The target is an HTH luxR-type domain-containing protein from Yersiniaceae.

Target sequence: MSIIYIERSPLCQLGMKALLAQDILCLSHPSIDFLQNGKTHFNLIIMNFPEKIYLFEEYILFLKHIRALNPKIKTLFFIDKISPLVLSLIARAHPDAILDKKEKTDVVFEMCLALLQQEAPVANGHTWSTKKPPMITPGEVIVLCEIARNESINSIAQRLHLHPKTIYSHLNNASKKFGICNRVELLKMIAML

Starting binder sequence: MVSKKKVEEFKKQMKKDGEETGSDNEGHRMILELVKKKGSEEAFKELKKEYDEPMEKIKKAKQ

The predicted pose of the binder on its target:
């Protein structure tokens, strides 16, 4: 029984290996190169959220690929930077569970065990809020990610062949969804500060 | 259970390492929690050994 753990922190990788005492493949970023080494049987993917929001599309593409090979695979996000934006982005990946890294290791262990046994342990809505995260549109995701890359509005508009007004409209809609009323707060949210 | 003295010594080492390297606090906390649960000196020594290797690489990379 195999677990994939996508995590940049060497200490979190060590902690998870020690906690689960199972065969865990640790990767610093999503990559399918390990399939060429003949390791094709895995039942659980555990993922941190990447350092930058614009890297998350690679995580979604990785999940699509792995789920095509194993449609029954379970997915867990084990994250340390929880915000409405992060949760809205994670929702696009349709995870089976989301856990805060601050959780006690017993809770983490029991969740992983339940997912490996293909039980439905996440029916209780195990997020940090009783509220659903805002539904974020593809246009909003693209624009927020370009802003996270330090692109100017005019540069984004030119590259996407859109009017600057359209870019501002996406930003305003996203700001409204997250209760952001000024650009400083928006930039902090995008930087996950 | 691992002795309180050994846990406190490792906790001090981890604090110093974190200040020197900027290591993430959640990995630090997870390892400490597991050290408390292992219950044998042999298991504690194994976990500490596994911690020291990646920490040495992190420190070396910051030079």
């Amino acid at each position: 029984m195999s677990i994939i753990y996508i995590e940049r922190s060497p200490l979190c990788q060590l902690g998870m290996k020690a906690l689960l005492a199972q065969d865990i493949l640790c990767l610093s970023h999503p990559s399918i190169d390990f399939l060429q080494n003949g390791k094709t049987h895995f039942n659980l993917i555990i993922m941190n959220f990447p350092e930058k929001i614009y890297l998350f599309e690679e995580y979604i593409l990785f999940l699509k690929h792995i789920r095509a090979l194993n449609p029954k695979i379970k997915t867990l996000f084990f994250i340390d930077k929880i915000s409405p934006l992060v949760l809205s982005l994670i929702a696009r990946a349709h995870p089976d569970a989301i856990l805060d890294k601050k959780e006690k290791t017993d809770v983490v262990f029991e969740m992983c065990l339940a997912l490996l046994q293909q039980e439905a342990p996440v029916a209780n809505g195990h997020t940090w809020s009783t509220k659903k995260p805002p539904m974020i549109t593809p246009g909003e995701v693209i624009v927020l990610c370009e802003i996270a890359r330090n692109e100017s509005i005019n540069s984004i508009a030119q590259r996407l062949h859109l009017h600057p007004k359209t870019i501002y409209s996406h930003l305003n809609n996203a700001s409204k969804k997250f209760g952001i009323c000024n650009r400083v707060e928006l930039l902090k949210m995008i930087a996950m500060l | 259970m691992v002795s309180k003295k050994k846990v406190e010594e490792f906790k001090k080492q981890m604090k110093k390492d974190g200040e020197e390297t900027g290591s993430d606090n959640e990995g630090h906390r997870m390892i400490l929690e597991l050290v408390k649960k292992k219950g044998s000196e042999e298991a504690f020594k194994e976990l500490k050994k596994e911690y020291d290797e990646p920490m040495e690489k992190i420190k070396k990379a910051k030079q």

All structures and outcomes here are computed predictions, and none has been confirmed by experiment.

## Round 1: Asp24

Binder loop residue Asp24 hydrogen-bonds to target Ser9. Does phenylalanine in place of Asp24 give the target a stronger predicted partner?

No, a weaker one is predicted, and the starting design remains the current lead. The variant has no reliable bound structure, but phenylalanine's side chain cannot hydrogen-bond to serine, which may explain the loss.

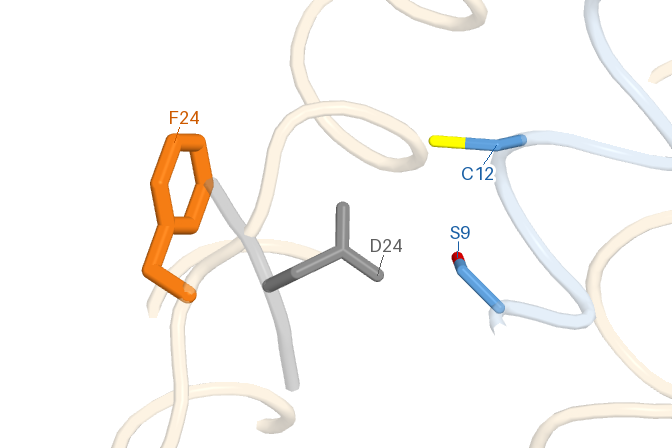
Phenylalanine (orange) in place of Asp24 (gray), overlaid on the earlier design's pose beside target Ser9 and Cys12 (blue). Throughout, dashed lines are the polar contacts of just the one model drawn; the text counts only contacts that most of the models share.

## Round 2: Tyr51

Tyr51, in the binder's third helix, rests against target Leu11. Is leucine in place of Tyr51 an upgrade?

No, it is a predicted downgrade and is dropped. Its contacts are uncertain; the shorter leucine may cover Leu11 less well than an aromatic ring.

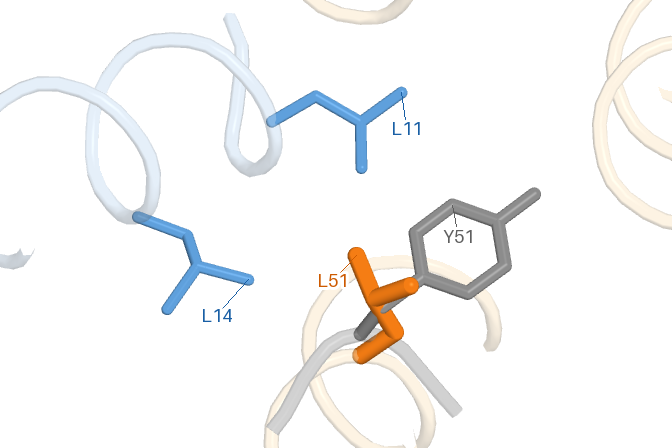
Leucine in place of Tyr51, with target Leu11 and Leu14.

## Round 3: Gly27, Glu33 and Leu47

In the binder's second helix, Gly27 grazes target Leu11 and Cys12, while Glu33 lies against target Thr105 and hydrogen-bonds to it. Third-helix Leu47 meets target Leu14. What is the expected effect of leucine in place of Gly27, phenylalanine in place of Glu33 and valine in place of Leu47?

They are expected to diminish binding, and none is kept. No dependable pose emerges. Crowding where glycine sat close to the target is one possible cause, but the substitutions cannot be separated.

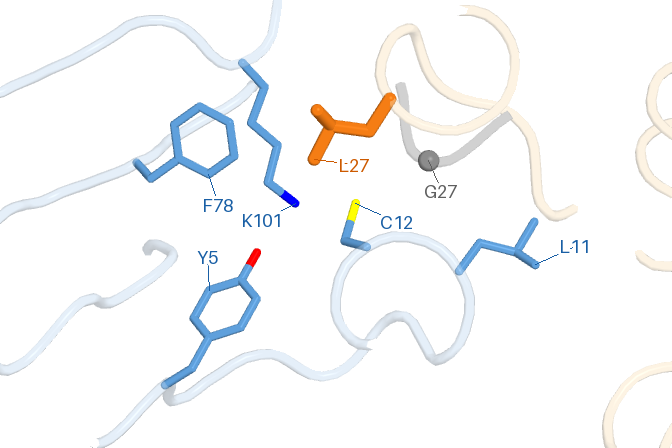
Leucine in place of Gly27, overlaid on the earlier pose near target Leu11, Cys12 and Phe78.

## Round 4: Glu33, Leu34 and Leu47

Binder Leu34 nestles against target Gly15, Ala18, Leu19 and Thr105, while binder Glu33 and Leu47 meet target Thr105 and Leu14, respectively. Do methionine in place of Glu33, phenylalanine in place of Leu34 and lysine in place of Leu47 disrupt association?

Yes, predicted association is severely disrupted, so the current lead stays. The variant cannot be placed reliably. Lost hydrogen bonds, extra bulk and a charge beside a hydrophobic surface could all contribute.

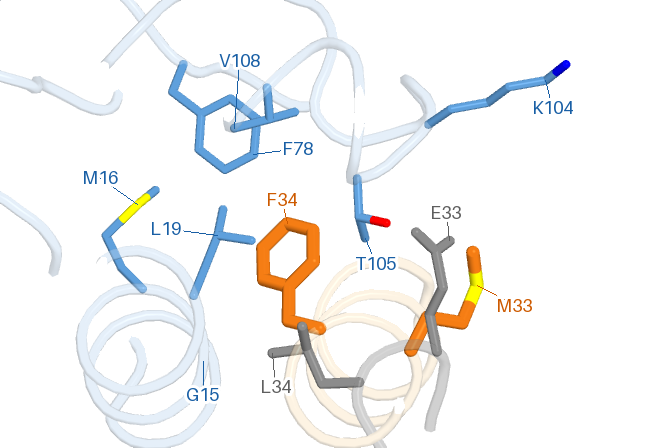
Phenylalanine in place of Leu34 and methionine in place of Glu33, with target Gly15, Leu19 and Thr105.

## Round 5: Ser23

Binder loop residue Ser23 only brushes target Leu11. Is a binder with valine in place of Ser23 at least as good as the current lead?

No, it is predicted to fall short and is discarded. Its bound position is unclear, and the faint original contact does not explain the result.

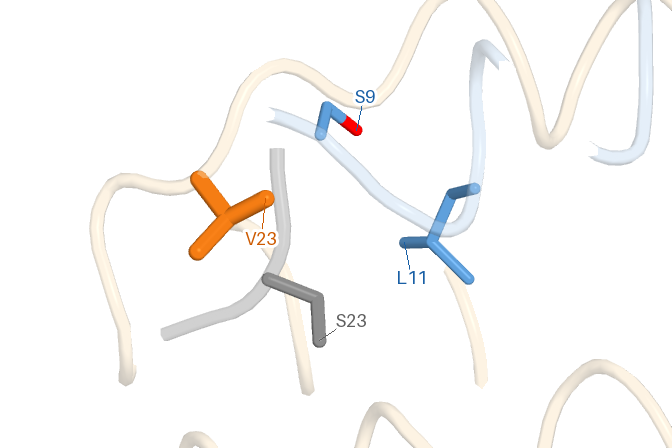
Valine in place of Ser23, with target Ser9 and Leu11.

## Round 6: Asn25, Leu34 and Glu56

Binder Asn25 and Glu56, in the second and third helices, make no lasting target contact, whereas Leu34 touches target Gly15, Ala18, Leu19 and Thr105. Do lysine in place of Asn25, alanine in place of Leu34 and alanine in place of Glu56 make a stronger predicted partner?

Yes, a stronger one is predicted, and all three enter the current lead. Ala34 touches only target Ala18, and the other two stay off the interface. Binder Glu33 loses its hydrogen bonds to target Thr105, and binder Arg29 stops leaning on target Lys102. These contacts do not explain the gain. Alanine's preference for helices or the more positive overall charge might help, but no single substitution can be credited.

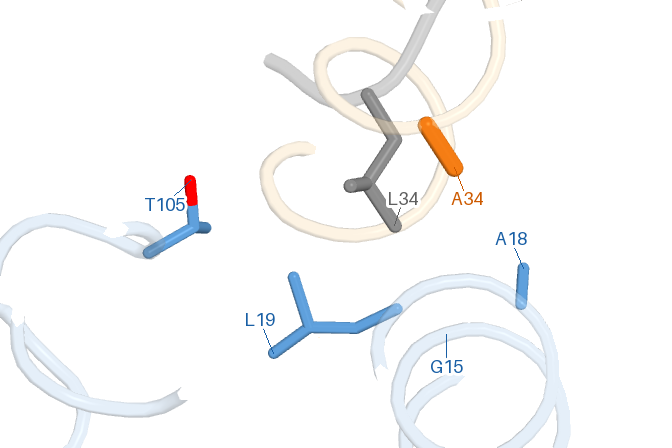
Alanine in place of Leu34, with target Gly15, Ala18, Leu19 and Thr105.

## Round 7: Met55

Met55, in the binder's third helix, presses against target Leu11. Is leucine in place of Met55 an upgrade?

No, it is a modelled downgrade, so methionine stays. Leu55 holds no consistent contact with the target, suggesting that reaching Leu11 takes methionine's longer, more flexible chain.

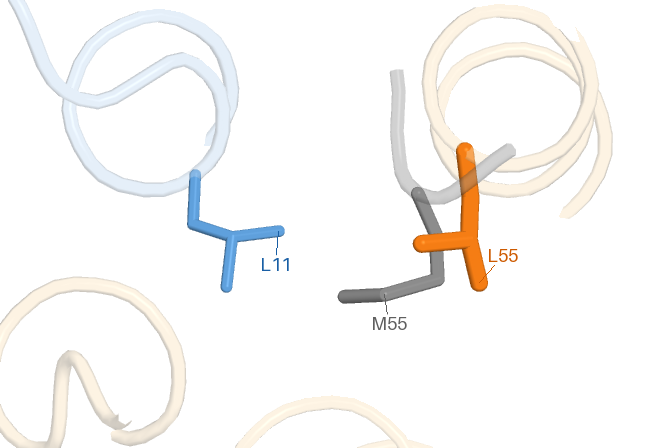
Leucine in place of Met55, with target Leu11.

## Round 8: Glu26, Arg29 and Ile31

Along the binder's second helix, Glu26 lies against target Lys101 and Lys102, Arg29 hydrogen-bonds to the target backbone at Lys101 and Glu103, and Ile31 covers target Leu11 and Leu14. How should phenylalanine in place of Glu26, glutamine in place of Arg29 and leucine in place of Ile31 affect binding?

They are expected to diminish it greatly and are dropped. With no trustworthy pose, the cause is uncertain. Removing an acid beside lysines and shortening a hydrogen-bond donor may both suit this target loop poorly.

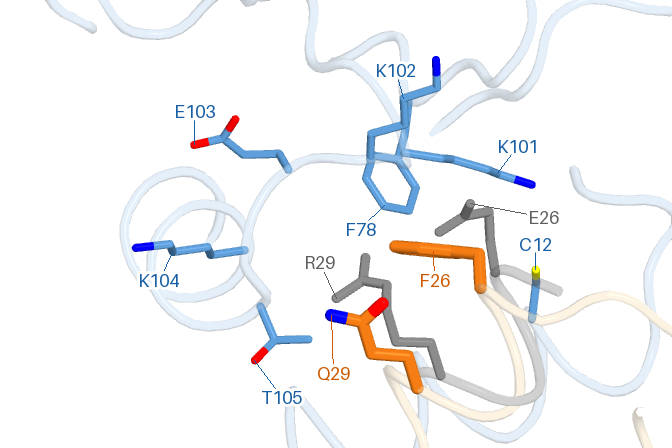
Phenylalanine in place of Glu26 and glutamine in place of Arg29, with target Lys101, Lys102 and Glu103.

## Round 9: Asp24

In the current lead, Asp24 touches target Leu11 as well as hydrogen-bonding to target Ser9. Does phenylalanine in place of Asp24 disrupt association in this setting?

Yes, modelled association is disrupted, and aspartate stays. The ring rests on Ser9, but the hydrogen bond and Leu11 contact vanish, as does the salt bridge from binder Lys37 to target Asp106. Together with round 1, this suggests that the site prefers a small polar partner.

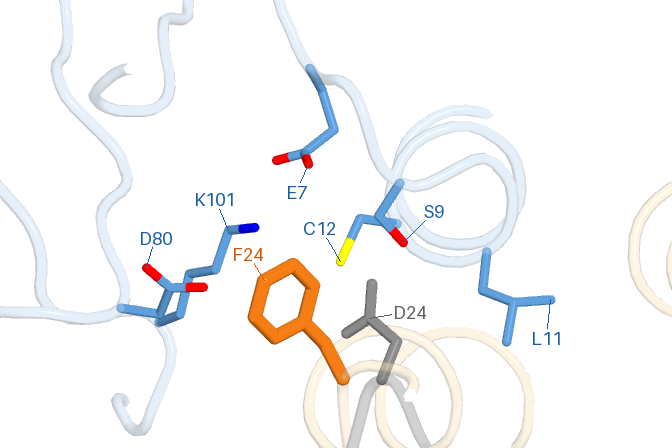
Phenylalanine in place of Asp24, with target Ser9, Leu11 and Cys12.

## Round 10: Met30, Lys37 and Tyr51

In the binder's second helix, Met30 sits against target Gly15, Met16 and Phe78, and Lys37 pairs with target Asp106. Binder Tyr51 meets target Leu11. With valine in place of Met30, tryptophan in place of Lys37 and methionine in place of Tyr51, does the binder at least match the current lead?

No, it is predicted to fall far short and is set aside. Its placement is unreliable. Valine may be too short for methionine's niche, though losing the salt bridge or tyrosine ring could also matter.

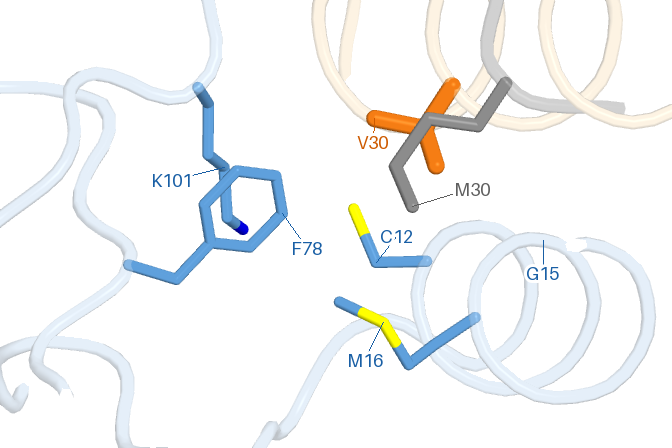
Valine in place of Met30, with target Gly15, Met16 and Phe78.

## Round 11: Lys37

Binder Lys37 forms a salt bridge with target Asp106. Does glutamine in place of Lys37 give the target a stronger predicted partner?

No, a roughly equivalent one is predicted, so lysine stays. Gln37 skims target Leu19, which binder Met30 and Ala34 now also contact. Either the salt bridge contributes little or the new packing offsets its loss.

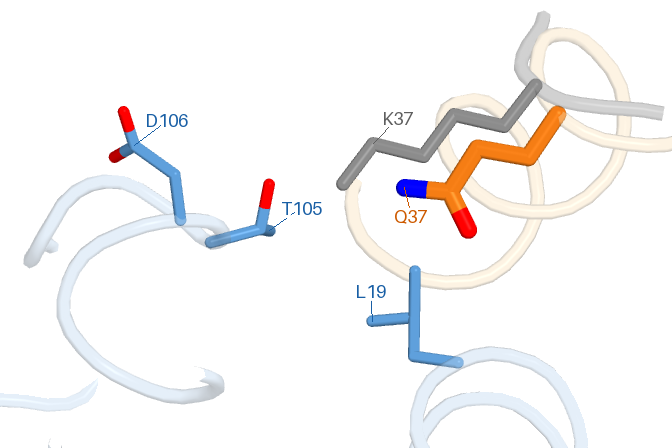
Glutamine in place of Lys37, with target Leu19, Thr105 and Asp106.

## Round 12: Pro54

Pro54, within the binder's third helix, scarcely reaches target Pro10. Is threonine in place of Pro54 an upgrade?

Yes, it is a large predicted upgrade and joins the current lead. Thr54 settles against Pro10. The fuller contact probably helps, and replacing proline restores a backbone hydrogen-bond donor, which may steady a helix that carries several interface residues.

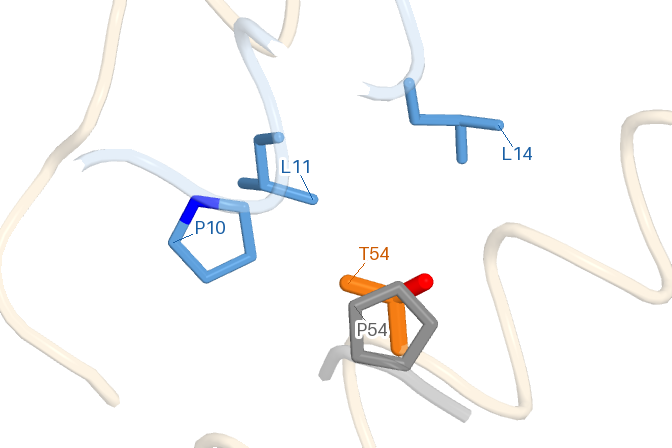
Threonine in place of Pro54, with target Pro10, Leu11 and Leu14.

## Round 13: Ile31, Glu33 and Ile58

Binder Ile31 contacts target Leu11 and Leu14, Glu33 meets target Thr105, and third-helix Ile58 covers target Pro10 and Leu11. What effect is expected from tyrosine in place of Ile31, aspartate in place of Glu33 and leucine in place of Ile58?

Binding is expected to diminish sharply, and none is retained. Tyr31 sits on target Leu14 and Gly15, Asp33 still meets Thr105, and Leu58 merely grazes Pro10. Target Leu14 gains binder Thr54 but loses binder Leu47. Both former isoleucine positions let go of Leu11, a plausible source of the drop.

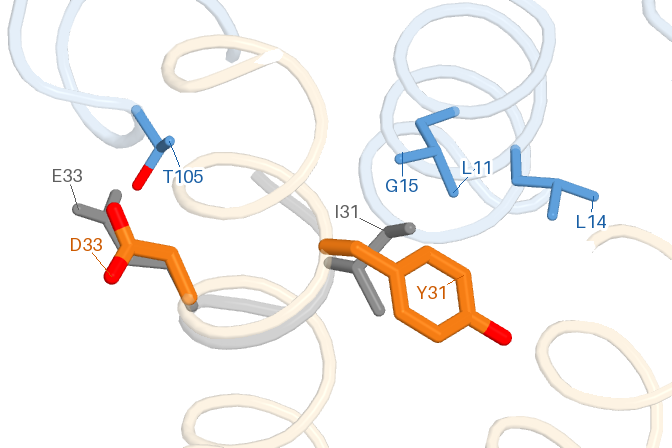
Tyrosine in place of Ile31 and aspartate in place of Glu33, with target Leu11, Leu14, Gly15 and Thr105.

## Round 14: Asp24, Lys37 and Glu50

Binder Asp24 engages target Ser9 and Leu11, Lys37 now just brushes target Leu19 and Phe109, and third-helix Glu50 lies on target Leu14. Do tyrosine in place of Asp24, tyrosine in place of Lys37 and valine in place of Glu50 disrupt association?

Yes, computed association suffers badly, and the current lead stands. Neither new tyrosine maintains a target contact, although Val50 keeps Leu14 and binder Tyr51 joins it. Losing Asp24 probably contributes, given the earlier phenylalanine results.

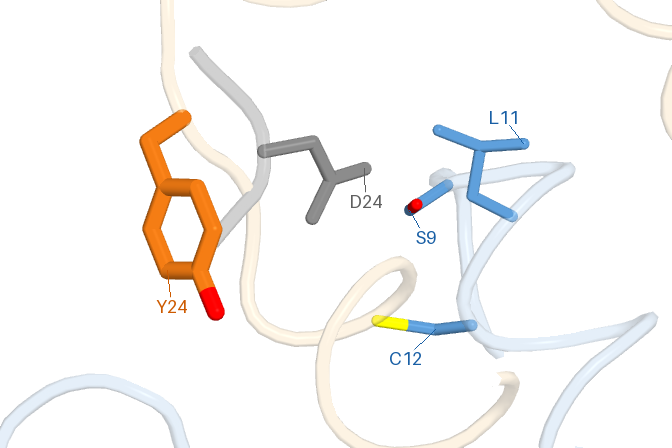
Tyrosine in place of Asp24, with target Ser9, Leu11 and Cys12.

## Round 15: Asp24, Arg29 and Ile31

Binder Asp24 contacts target Ser9 and Leu11, Arg29 bonds to the target backbone at Lys101 and Glu103, and Ile31 spans target Leu11 and Leu14. With glutamate in place of Asp24, lysine in place of Arg29 and valine in place of Ile31, does the binder measure up to the current lead?

No, it is predicted to fall short and is not kept. Glu24 preserves both contacts, and Lys29 keeps the backbone bonds while also bonding to the backbone of target Lys102. Val31, however, loses Leu11. That missing hydrophobic contact may outweigh the polar gain, though it is not tested alone.

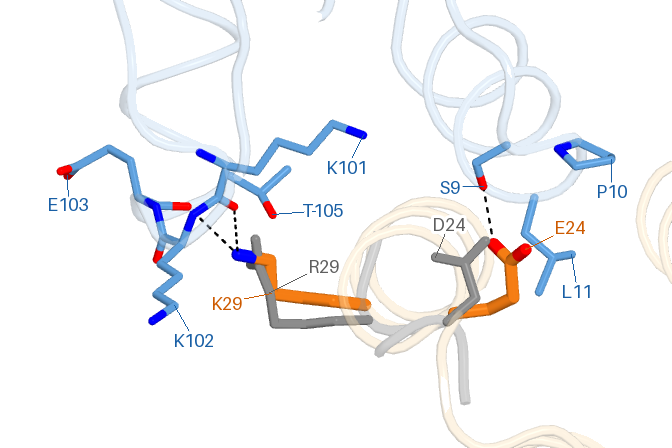
Lysine in place of Arg29 and glutamate in place of Asp24, with target Ser9, Leu11, Lys101, Lys102 and Glu103.

## Round 16: Lys36

Lys36, in the binder's second helix, has no persistent target contact. Does isoleucine in place of Lys36 make a stronger predicted partner?

No, the prediction is about equivalent, and lysine stays. Ile36 also remains off the interface, which probably explains the lack of effect.

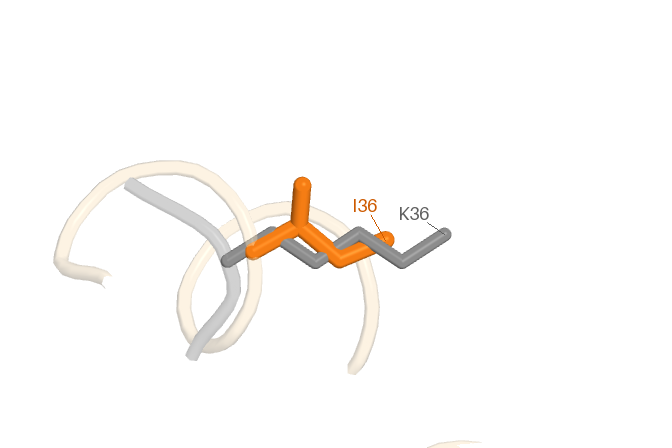
Isoleucine in place of Lys36, with no target residue close enough to show.

## Round 17: Lys62

Lys62, in the binder's third helix, makes no regular contact with the target. Is alanine in place of Lys62 an upgrade?

No, it is more of a predicted sidegrade and is not adopted. Ala62 likewise finds no target partner, so the position seems to matter little.

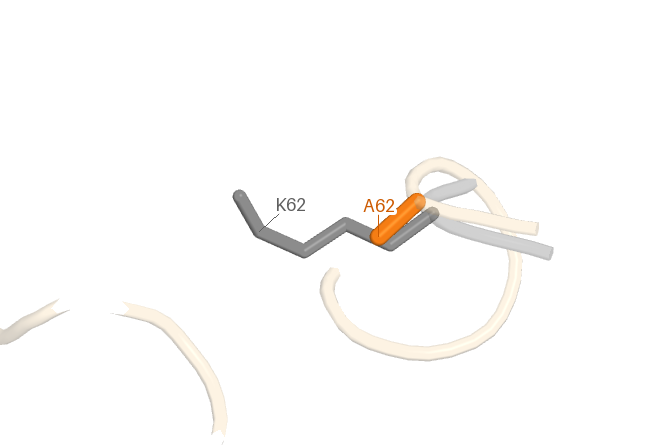
Alanine in place of Lys62, with no target residue near enough to draw.

## Which design is best overall?

The design from round 12 is best, and is predicted to be far better than the start. It carries lysine in place of Asn25, alanine in place of Leu34, threonine in place of Pro54 and alanine in place of Glu56, and its interface is modelled with confidence.

Final binder sequence: MVSKKKVEEFKKQMKKDGEETGSDKEGHRMILEAVKKKGSEEAFKELKKEYDETMAKIKKAKQ

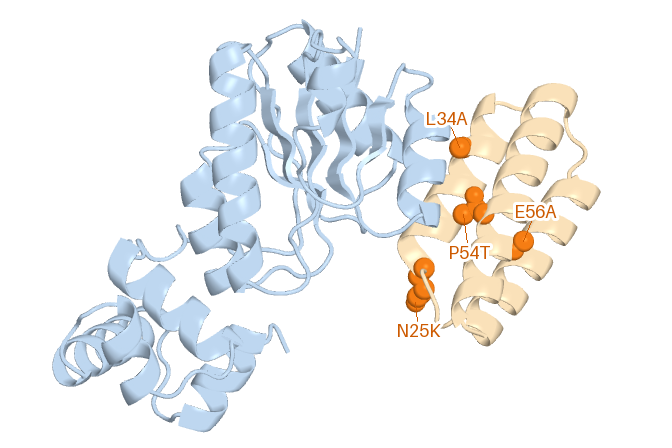
The whole final complex, with the target pale blue, the binder pale orange and side chains that differ from the start as orange spheres.

## What does this target want from a binder?

The predictions favor hydrophobic cover for the target helix bearing Pro10, Leu11 and Leu14. Binder Ile31, Tyr51, Met55 and Ile58 gather around Leu11, joined by His28, while binder Leu47 and Glu50 meet Leu14. Shape and reach appear important, since leucine alone in place of Tyr51 or Met55 loses ground. Opposite Pro10, threonine at binder position 54 is strongly favored over proline. Binder Met30 reaches target Gly15, Met16 and Phe78, and a small alanine at position 34 suffices against target Ala18 and Leu19.

At the target's loops, the predictions favor keeping polar partners: binder Asp24 for target Ser9, and a long donor such as binder Arg29 for the backbone of target Lys101 and Glu103, though position 29 is never varied alone. Binder positions 36, 37 and 62 tolerate the single substitutions tried. The predictions argue against aromatic rings at position 24, proline at 54, and changes that withdraw side chains from target Leu11.